# An antibody Fv against a Spizellomyces glutaredoxin domain-containing protein

The starting design is an antibody Fv whose loops rest on a mostly helical face of a glutaredoxin domain-containing protein from Spizellomyces. All structures and binding effects here are model predictions, and experiments might show something different.

Target: MAARYTLYHHPTCSKSINALTHLQTRLQPTSFNAVIYTTTPPTAQTLKEVFALLPKTQLPTAVRPDECSEAERAQVQNGSVDDVVDVVMVDIVKRLQRPILVDWIAGKAAVGRPMDQILELLEENKE

Starting design: VH: EVHLVESGGGLVQPGRSLRLSCAASGFTLSSSGMHWVRQAPGKGLEWVSDINPYNGLTGYADSVKGRFTVSRDNAKNSLYLQMNSLRGEDTAIYYCAKSPDSSGHILYIPMDVWGQGTTVTVSS VL: DIQMTQSPILLSASVGDRVTITCRASQSIVKYLNWYQQRTNGSPRLLIYAASKLHSGVPSRFSGSGSGTDFTLTINSLQPDDEADYYCQQDVGLPPLTFGAGTRLEIK

The predicted pose of the binder on its target:
């Protein structure tokens, strides 16, 4: 049985830990899958699917800017989903922003920066 | 049908220990988030501790960390609060409360059932 | 920790009045806000959860609204047995869970 939600998680990031704790408090373990992308990185194809589900305003925030060159930051800010994925895949462990929550049934995703974007995604799907 | 009954309160001296119990009926205690909430005389409500139904992790207010331990006994359908190194500021009515039974996609976990409370007085 | 600020601390009103109690969170809690009633010598009782959802058995004269940081509890057509203390509480699911300091509602 596939989980409705996937959380892309970094085990030492406080914001990512808070997101995981919220899910663990409220949802059955079978309702979500926590992917530790630093040890089990998603494929480029999976990231394309995930990033396509982000609101357009959140897509550039799915990349950590301090880990990118100036040219790469410009590519992320103005690029397509494929362009952003290409930048992340250079070094996914350092470059992927976390946490990211995906609702596979609703076809939506959110970057948890701020955390309330994840909380709002969960609320929208309950209503 | 759902009831929570606290017991074990009393008068104790500072530095001593006390163990509170909360007997649950009408539901399976291990299926719900369980909480201890206290209320000092003339004061508001203060969350003290909880235990997560899914992973068994416990949480504590900073004022009680290291001194209080929450636990449960599924065979007795009971929740416990072991209170060590008691201080005057621990004087309060202690309530046991539960959140709804979480099944699948339940995001809302209010404290929907409360016990009547048990009084702890810490005084020389 | 998320601070919950309730106002007013004390409210005096007459039967039939419409009263409003406010609760403000120090950071966004989206809709993870509950309201409780506690009558003199009674245990707390859940009124509203998820900011606006009425708990089973609670009279429809109680309503809640708000999201993010600012929330209200409204009692329409105040009744004598509404005399109580009222508490808001955030349950984002990260300890500590925090309550507001309470609002005492007195009936004239």
């Amino acid at each position: 049985m596939a989980a409705r939600y996937t959380l892309y998680h970094h085990p030492t990031c406080s914001k990512s830990i808070n997101a995981l704790t919220h899910l663990q408090t409220r949802l059955q373990p079978t309702s979500f899958n926590a992917v530790i992308y630093t040890t089990t990185p998603p494929t480029a194809q999976t990231l394309k699917e995930v990033f396509a589900l982000l609101p357009k305003t959140q897509l550039p925030t799915a990349v950590r800017p301090d880990e990118c060159s100036e040219a790469e930051r410009a590519q992320v800010q103005n690029g397509s989903v494929d362009d952003v994925v290409d930048v992340v895949m250079v070094d996914i462990v350092k470059r992927l922003q976390r946490p990211i929550l995906v609702d596979w049934i609703a076809g939506k995703a959110a970057v948890g920066r701020p955390m309330d974007q994840i909380l709002e995604l969960l609320e929208e799907n309950k209503e | 049908e759902v009831h929570l009954v606290e017991s074990g309160g009393g008068l104790v001296q500072p530095g001593r220990s006390l163990r509170l119990s909360c007997a649950a009926s009408g539901f399976t205690l291990s299926s719900s988030g369980m909480h201890w909430v206290r209320q000092a005389p003339g004061k508001g409500l203060e969350w003290v501790s909880d235990i997560n139904p899914y992973n068994g992790l416990t949480g504590y207010a900073d004022s009680v960390k290291g001194r209080f331990t929450v636990s449960r006994d599924n065979a007795k359908n009971s929740l416990y609060l072991q209170m060590n190194s008691l201080r005057g500021e621990d004087t309060a009515i202690y309530y046991c409360a539960k959140s709804p039974d979480s099944s699948g996609h339940i995001l809302y976990i209010p404290m929907d059932v409360w016990g009547q409370g048990t009084t702890v007085t810490v005084s020389s | 920790d998320i601070q919950m600020t309730q106002s007013p601390i004390l409210l005096s009103a007459s039967v039939g009045d419409r009263v409003t109690i406010t609760c403000r969170a120090s950071q966004s809690i989206v809709k993870y806000l509950n309201w409780y009633q506690q009558r003199t010598n009674g245990s707390p009782r859940l009124l509203i959860y998820a900011a606006s959802k009425l708990h089973s058995g609670v009279p429809s004269r109680f309503s809640g609204s708000g999201s993010g940081t600012d929330f209200t509890l409204t009692i329409n057509s105040l009744q004598p047995d509404d005399e109580a203390d009222y508490y808001c509480q955030q349950d984002v699911g990260l300890p500590p869970l925090t309550f507001g300091a309470g609002t005492r509602l007195e009936i004239k």

Numbering is sequential along each chain, and binder residues are marked heavy or light. Target Arg26 lies at the centre, meeting heavy Leu107 and Ile109 and light Tyr32, Asp91 and Val92. Heavy Tyr54 covers target Thr25 and Leu27 to Pro29, while light Val30 rests on target Asp116, Leu119 and Glu120.

Each trial mutates the template, the best design so far, and is compared with it. Mutations carry forward only when the template is replaced.

## Trial 1

Problem: What do heavy p.Ile109Leu and light p.Asp91Gly do?

Solution: Predicted affinity decreases. Heavy Ile109 packs against target Arg26, and light Asp91 forms a salt bridge with it. Glycine cannot supply that charge, a plausible cost, but the variant has no reliable pose to check.

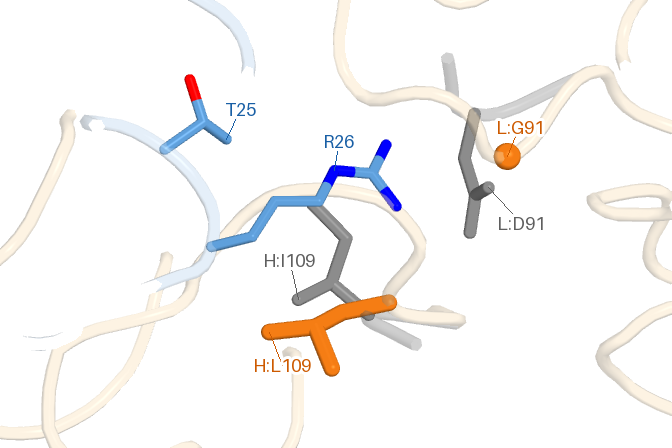
Heavy p.Ile109Leu and light p.Asp91Gly overlaid on the template's pose, with old side chains gray, new ones orange and target Thr25 and Arg26 blue. Dashes in these pictures mark polar contacts in a single prediction; the text goes by what most predictions agree on, which may be fewer bonds.

## Trial 2

Problem: How do light p.Val92Thr and p.Leu94Thr fare?

Solution: The modelled interface deteriorates. Light Val92 touches target Leu119, and light Leu94 touches target Asn18. Polar threonines may fit these spots less well, though the new pose is uncertain.

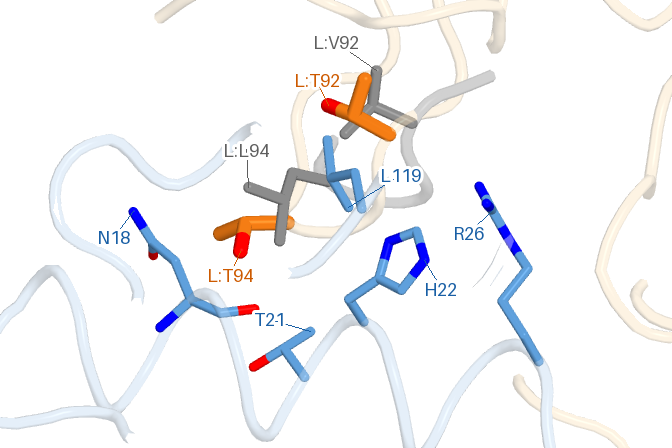
Light p.Val92Thr and p.Leu94Thr near target Asn18, His22 and Leu119.

## Trial 3

Problem: What follows from heavy p.Tyr108Phe and p.Ile109Met?

Solution: Predicted affinity increases greatly, and this becomes the template. Without a hydroxyl, heavy 108 loses its hydrogen bond to target Glu123. The flexible heavy Met109 lies against target Thr25, where isoleucine met Arg26. Heavy His105 and Leu107 now pair backbone to backbone with target Gln28 and Arg26, and heavy Asn52 bonds to the target Thr25 backbone. Better loop seating may explain the gain, but neither mutation can be credited alone.

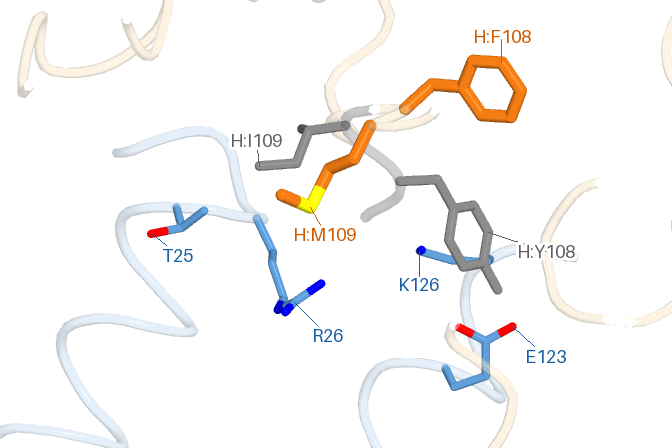
Heavy p.Tyr108Phe and p.Ile109Met with target Thr25, Arg26, Glu123 and Lys126.

## Trial 4

Problem: What happens with heavy p.Ser102Ala and light p.Val30Ile?

Solution: The modelled interface deteriorates. Heavy 102 loses its backbone hydrogen bond to target Gln28 and now only grazes it, which may be the cost. The larger light Ile30 reaches the same target residues as valine.

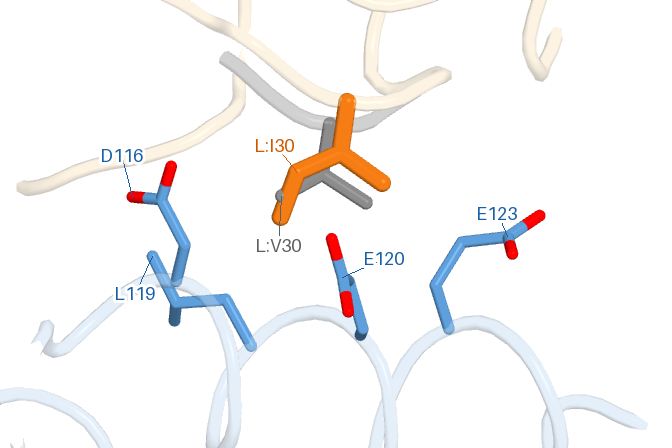
Light p.Val30Ile beside target Asp116, Leu119 and Glu120.

## Trial 5

Problem: How does the template respond to heavy p.Tyr54Phe and light p.Val30Thr?

Solution: There is a decrease in predicted affinity. Heavy Phe54 keeps tyrosine's packing on target Leu27 and Gln28 and adds Arg26, while light Thr30 keeps valine's partners. The contacts leave the loss unexplained.

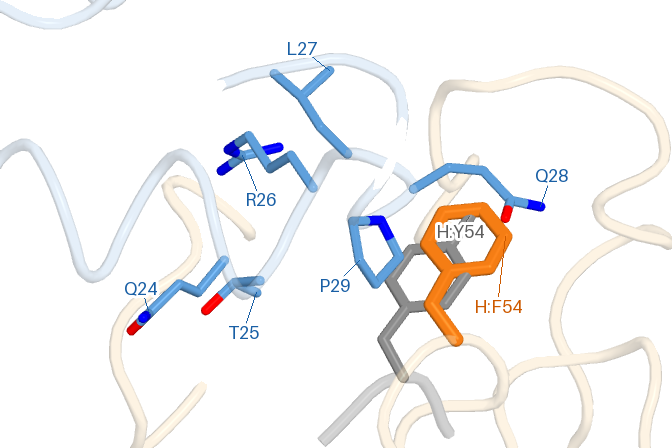
Heavy p.Tyr54Phe over target Arg26, Leu27 and Gln28.

## Trial 6

Problem: What comes of heavy p.Tyr54Val and p.Met109Pro?

Solution: The modelled interface deteriorates sharply, leaving no dependable pose. Valine lacks the broad ring that covers target Leu27 and Gln28. Proline removes the long side chain touching target Thr25 and may distort CDR-H3.

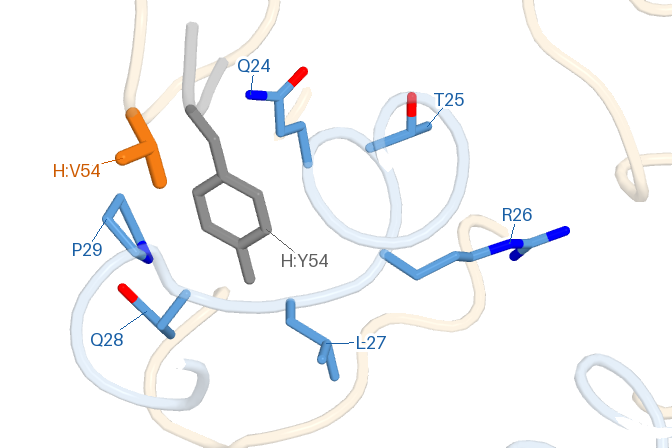
Heavy p.Tyr54Val near target Leu27, Gln28 and Pro29.

## Trial 7

Problem: What do heavy p.Asn55Val and light p.Val30Leu bring?

Solution: Predicted affinity decreases steeply, and the binder cannot be placed reliably. Heavy Asn55 only brushes target Gln24, whereas light Val30 sits against the helix carrying target Leu119. Leucine's different branching might fit poorly there, or valine might disturb CDR-H2.

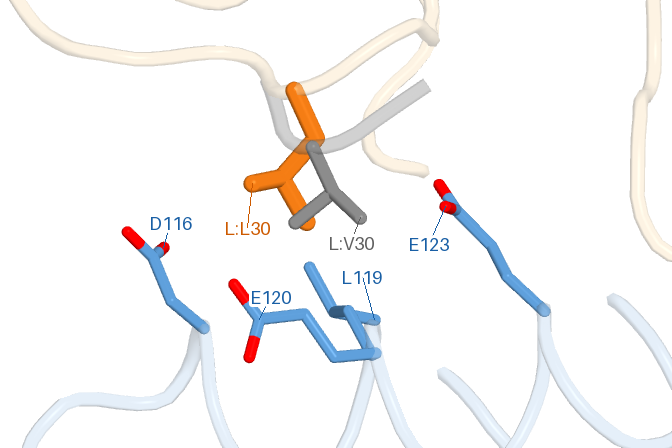
Light p.Val30Leu near target Asp116, Leu119 and Glu120.

## Trial 8

Problem: Where do heavy p.Asn52Phe and light p.Leu94Val lead?

Solution: The modelled interface deteriorates badly, and its geometry is uncertain. Phenylalanine cannot replace heavy Asn52's hydrogen bond to the target Thr25 backbone. Valine may be too short for target Thr21 and His22, which light Leu94 now touches.

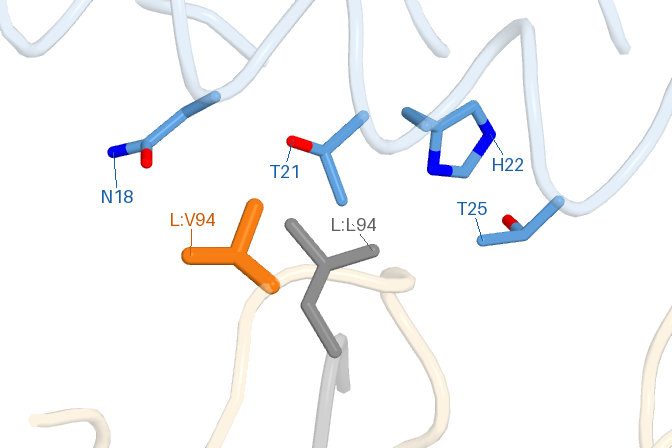
Light p.Leu94Val near target Thr21 and His22.

## Trial 9

Problem: What results from heavy p.Gly33Phe and p.His105Asp?

Solution: Predicted affinity decreases. Heavy Phe33 reaches target Thr25, where glycine had no lasting contact. Heavy Asp105 touches target Leu27 and bonds to Ser31, but histidine's backbone pairing with Gln28 is gone. Heavy Asn52 and light Tyr32 also lose hydrogen bonds to the target's backbone, and these losses may outweigh the gains.

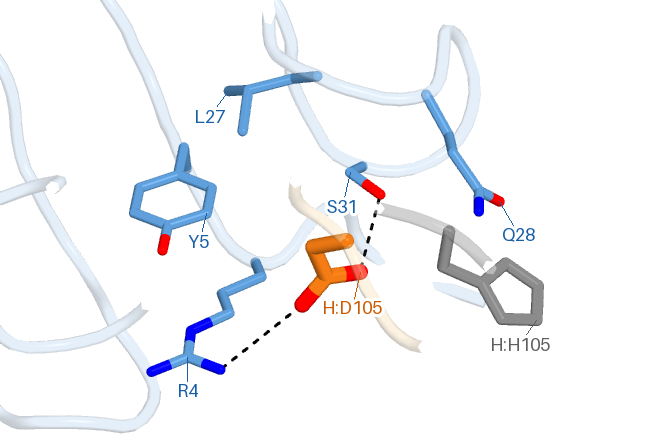
Heavy p.His105Asp among target Leu27, Gln28 and Ser31.

## Trial 10

Problem: How do heavy p.Gly104Gln and light p.Ser28Leu perform?

Solution: A large decrease in predicted affinity follows, with no trustworthy pose. Leucine cannot keep light Ser28's hydrogen bond to target Asp116. Heavy Gly104 skims target Gln28, and a side chain there may crowd or strain the loop.

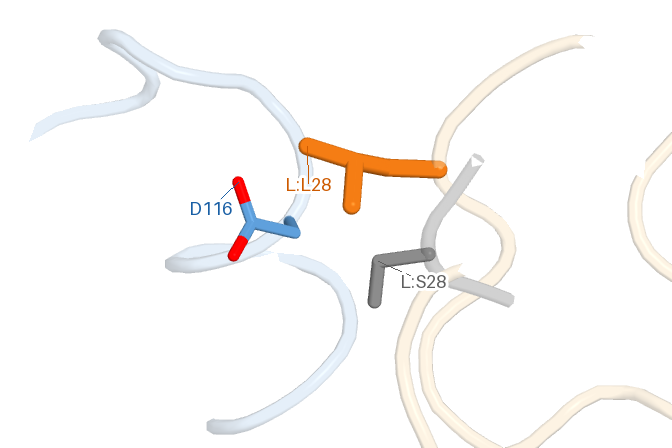
Light p.Ser28Leu beside target Asp116.

## Trial 11

Problem: What happens when heavy p.His105Asp is paired with heavy p.Pro110Glu?

Solution: The modelled interface improves, giving a new template. Heavy Asp105 forms a salt bridge with target Arg4 and bonds to Ser31, this time keeping the backbone pairing with Gln28. Heavy Glu110 forms a salt bridge with target Lys126, where proline had no lasting contact. Matching these positive charges probably outweighs heavy Ser102's lost bond to target Gln28. Trial 9 shows that the aspartate's company matters.

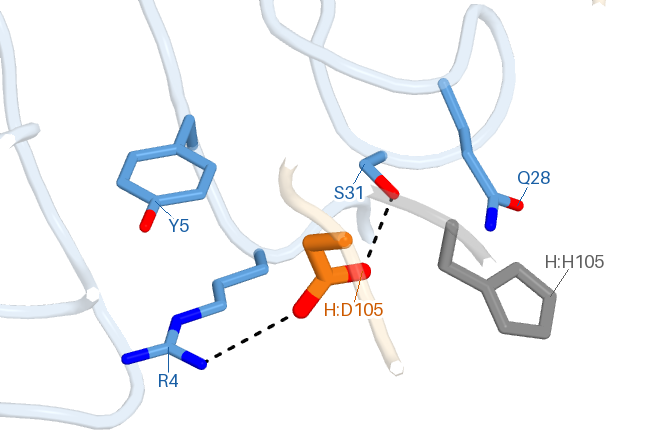
Heavy p.His105Asp with target Arg4, Gln28 and Ser31.

## Trial 12

Problem: What is the effect of heavy p.Phe108Glu and p.Glu110Pro?

Solution: Predicted affinity decreases markedly. In the template, heavy Phe108 lies against target Lys126, and heavy Glu110 pairs with its charge. The new glutamate hardly reaches that lysine, and proline makes no lasting contact. Heavy Asp105 also loses its salt bridge to target Arg4. Moving the acid along the loop apparently replaces neither the ring nor the charge pair.

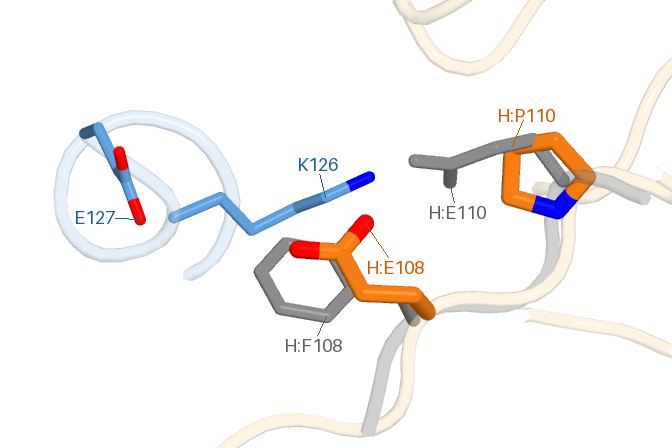
Heavy p.Phe108Glu and p.Glu110Pro near target Lys126 and Glu127.

## Trial 13

Problem: What changes with heavy p.Gly33Tyr and p.Phe108Tyr?

Solution: Predicted affinity increases, and both mutations enter the template. Heavy Tyr33 fills the space beside target Thr25 and hydrogen-bonds to its backbone, as phenylalanine's ring could not. Heavy Tyr108 stays on target Lys126 and adds a bond to the Glu127 backbone. Rings that both pack and bond may compensate for the loss of heavy Asn52's hydrogen bond and heavy Glu110's salt bridge.

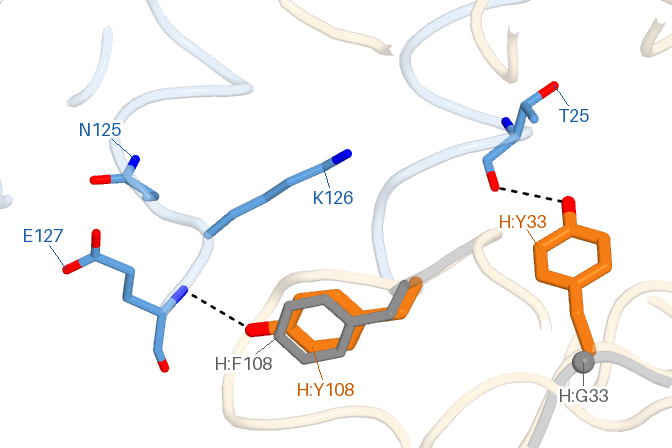
Heavy p.Gly33Tyr and p.Phe108Tyr with target Thr25, Lys126 and Glu127.

## Trial 14

Problem: What do light p.Tyr32Arg and p.Gly93Val do?

Solution: The modelled interface deteriorates severely. Light Tyr32 nestles among target Arg26, Leu119, Glu123 and Lys126, bonding to the Leu119 and Glu123 backbone. Arginine trades those bonds for a salt bridge with target Glu123, but sits near the positive Arg26 and Lys126, which probably repel it. Light Val93 finds no lasting contact, where glycine grazed target Arg26.

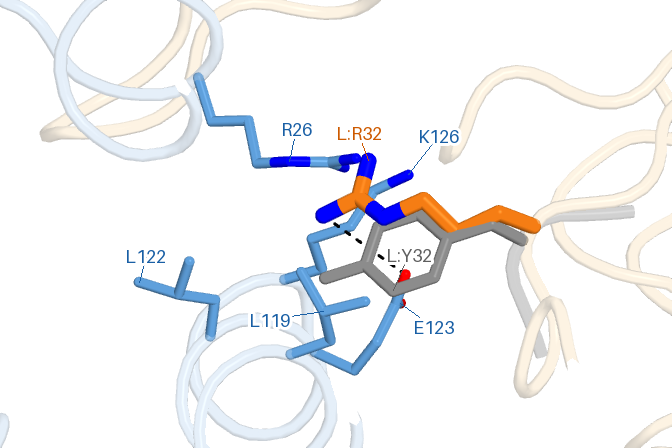
Light p.Tyr32Arg among target Arg26, Leu119, Glu123 and Lys126.

## Trial 15

Problem: How do heavy p.Asp105Arg and p.Leu107Lys fare?

Solution: Predicted affinity decreases substantially, and the pose shifts. Heavy Arg105 puts like charge beside target Arg4, in place of a salt bridge, and loses the bonds to Gln28 and Ser31. Heavy Lys107 gives up leucine's packing on target Arg26 and Leu27. New hydrogen bonds, including those to target Tyr5 and Asn125, seem insufficient to compensate.

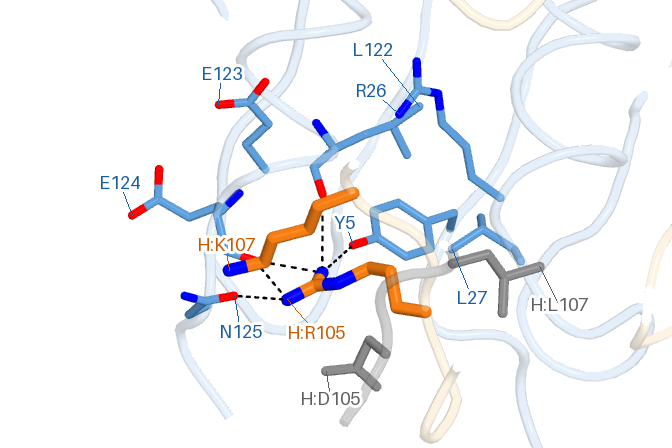
Heavy p.Asp105Arg and p.Leu107Lys near target Tyr5, Arg26, Leu27 and Asn125, with the old binder overlaid on the new pose.

## Trial 16

Problem: What follows from heavy p.Ile106Leu and light p.Leu97Ile?

Solution: Predicted affinity is essentially unchanged, so the template stays. Heavy Leu106 keeps isoleucine's contact with target Asn125 and adds Lys126. Light 97 has no lasting target contact either way. Both swaps preserve size and hydrophobicity, which probably explains the tolerance.

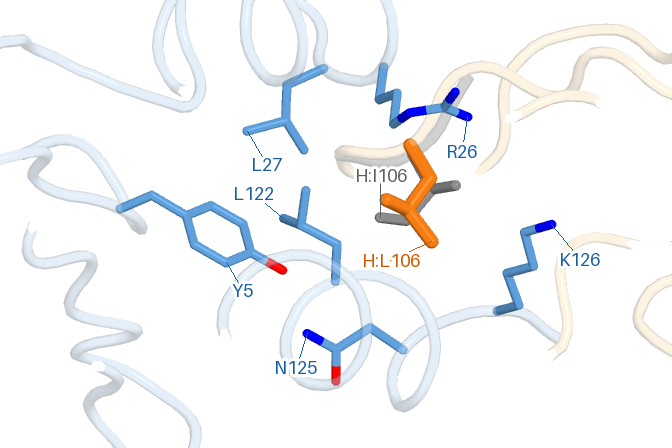
Heavy p.Ile106Leu near target Asn125 and Lys126.

## The best design

The design from trial 13 is the best, with a confidently modelled interface and far higher predicted affinity than the start. It carries heavy p.Gly33Tyr, p.His105Asp, p.Ile109Met and p.Pro110Glu, with heavy 108 back to tyrosine.

Final design: VH: EVHLVESGGGLVQPGRSLRLSCAASGFTLSSSYMHWVRQAPGKGLEWVSDINPYNGLTGYADSVKGRFTVSRDNAKNSLYLQMNSLRGEDTAIYYCAKSPDSSGDILYMEMDVWGQGTTVTVSS VL: DIQMTQSPILLSASVGDRVTITCRASQSIVKYLNWYQQRTNGSPRLLIYAASKLHSGVPSRFSGSGSGTDFTLTINSLQPDDEADYYCQQDVGLPPLTFGAGTRLEIK

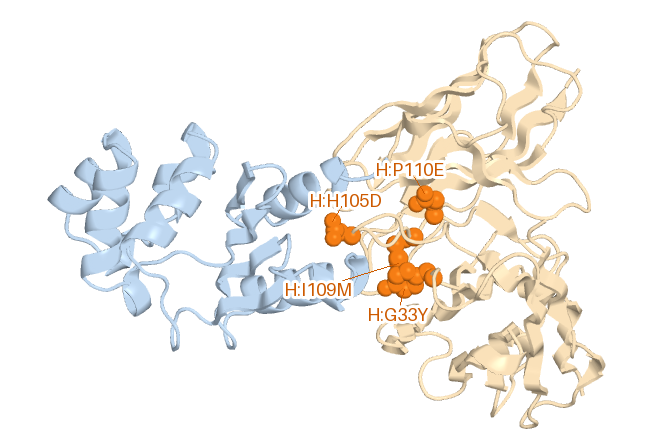
The final complex, target pale blue and binder pale orange, with side chains that differ from the start as orange spheres.

## What this target wants

Because mutations came in pairs, preferences at single positions are inferences. The predictions favor a CDR-H3 whose backbone pairs with target Arg26 and Gln28, with hydrophobic heavy Leu107 against the target and acidic heavy Asp105 facing target Arg4 and Ser31. Around target Thr25 they favor heavy Tyr33 and Met109.

Tyrosines suit heavy 54, over target Gln28 and Pro29, and heavy 108 and light 32, beside target Lys126. The light chain does best keeping polar Ser28 at target Asp116, compact Val30 and Val92 at target Leu119, Leu94 at target Thr21 and His22, and Asp91 near target Arg26.

The predictions disfavor positive charge near target Arg4, Arg26 and Lys126, replacing interface rings with small or charged side chains, and sacrificing hydrogen bonds to the target's backbone without replacing them.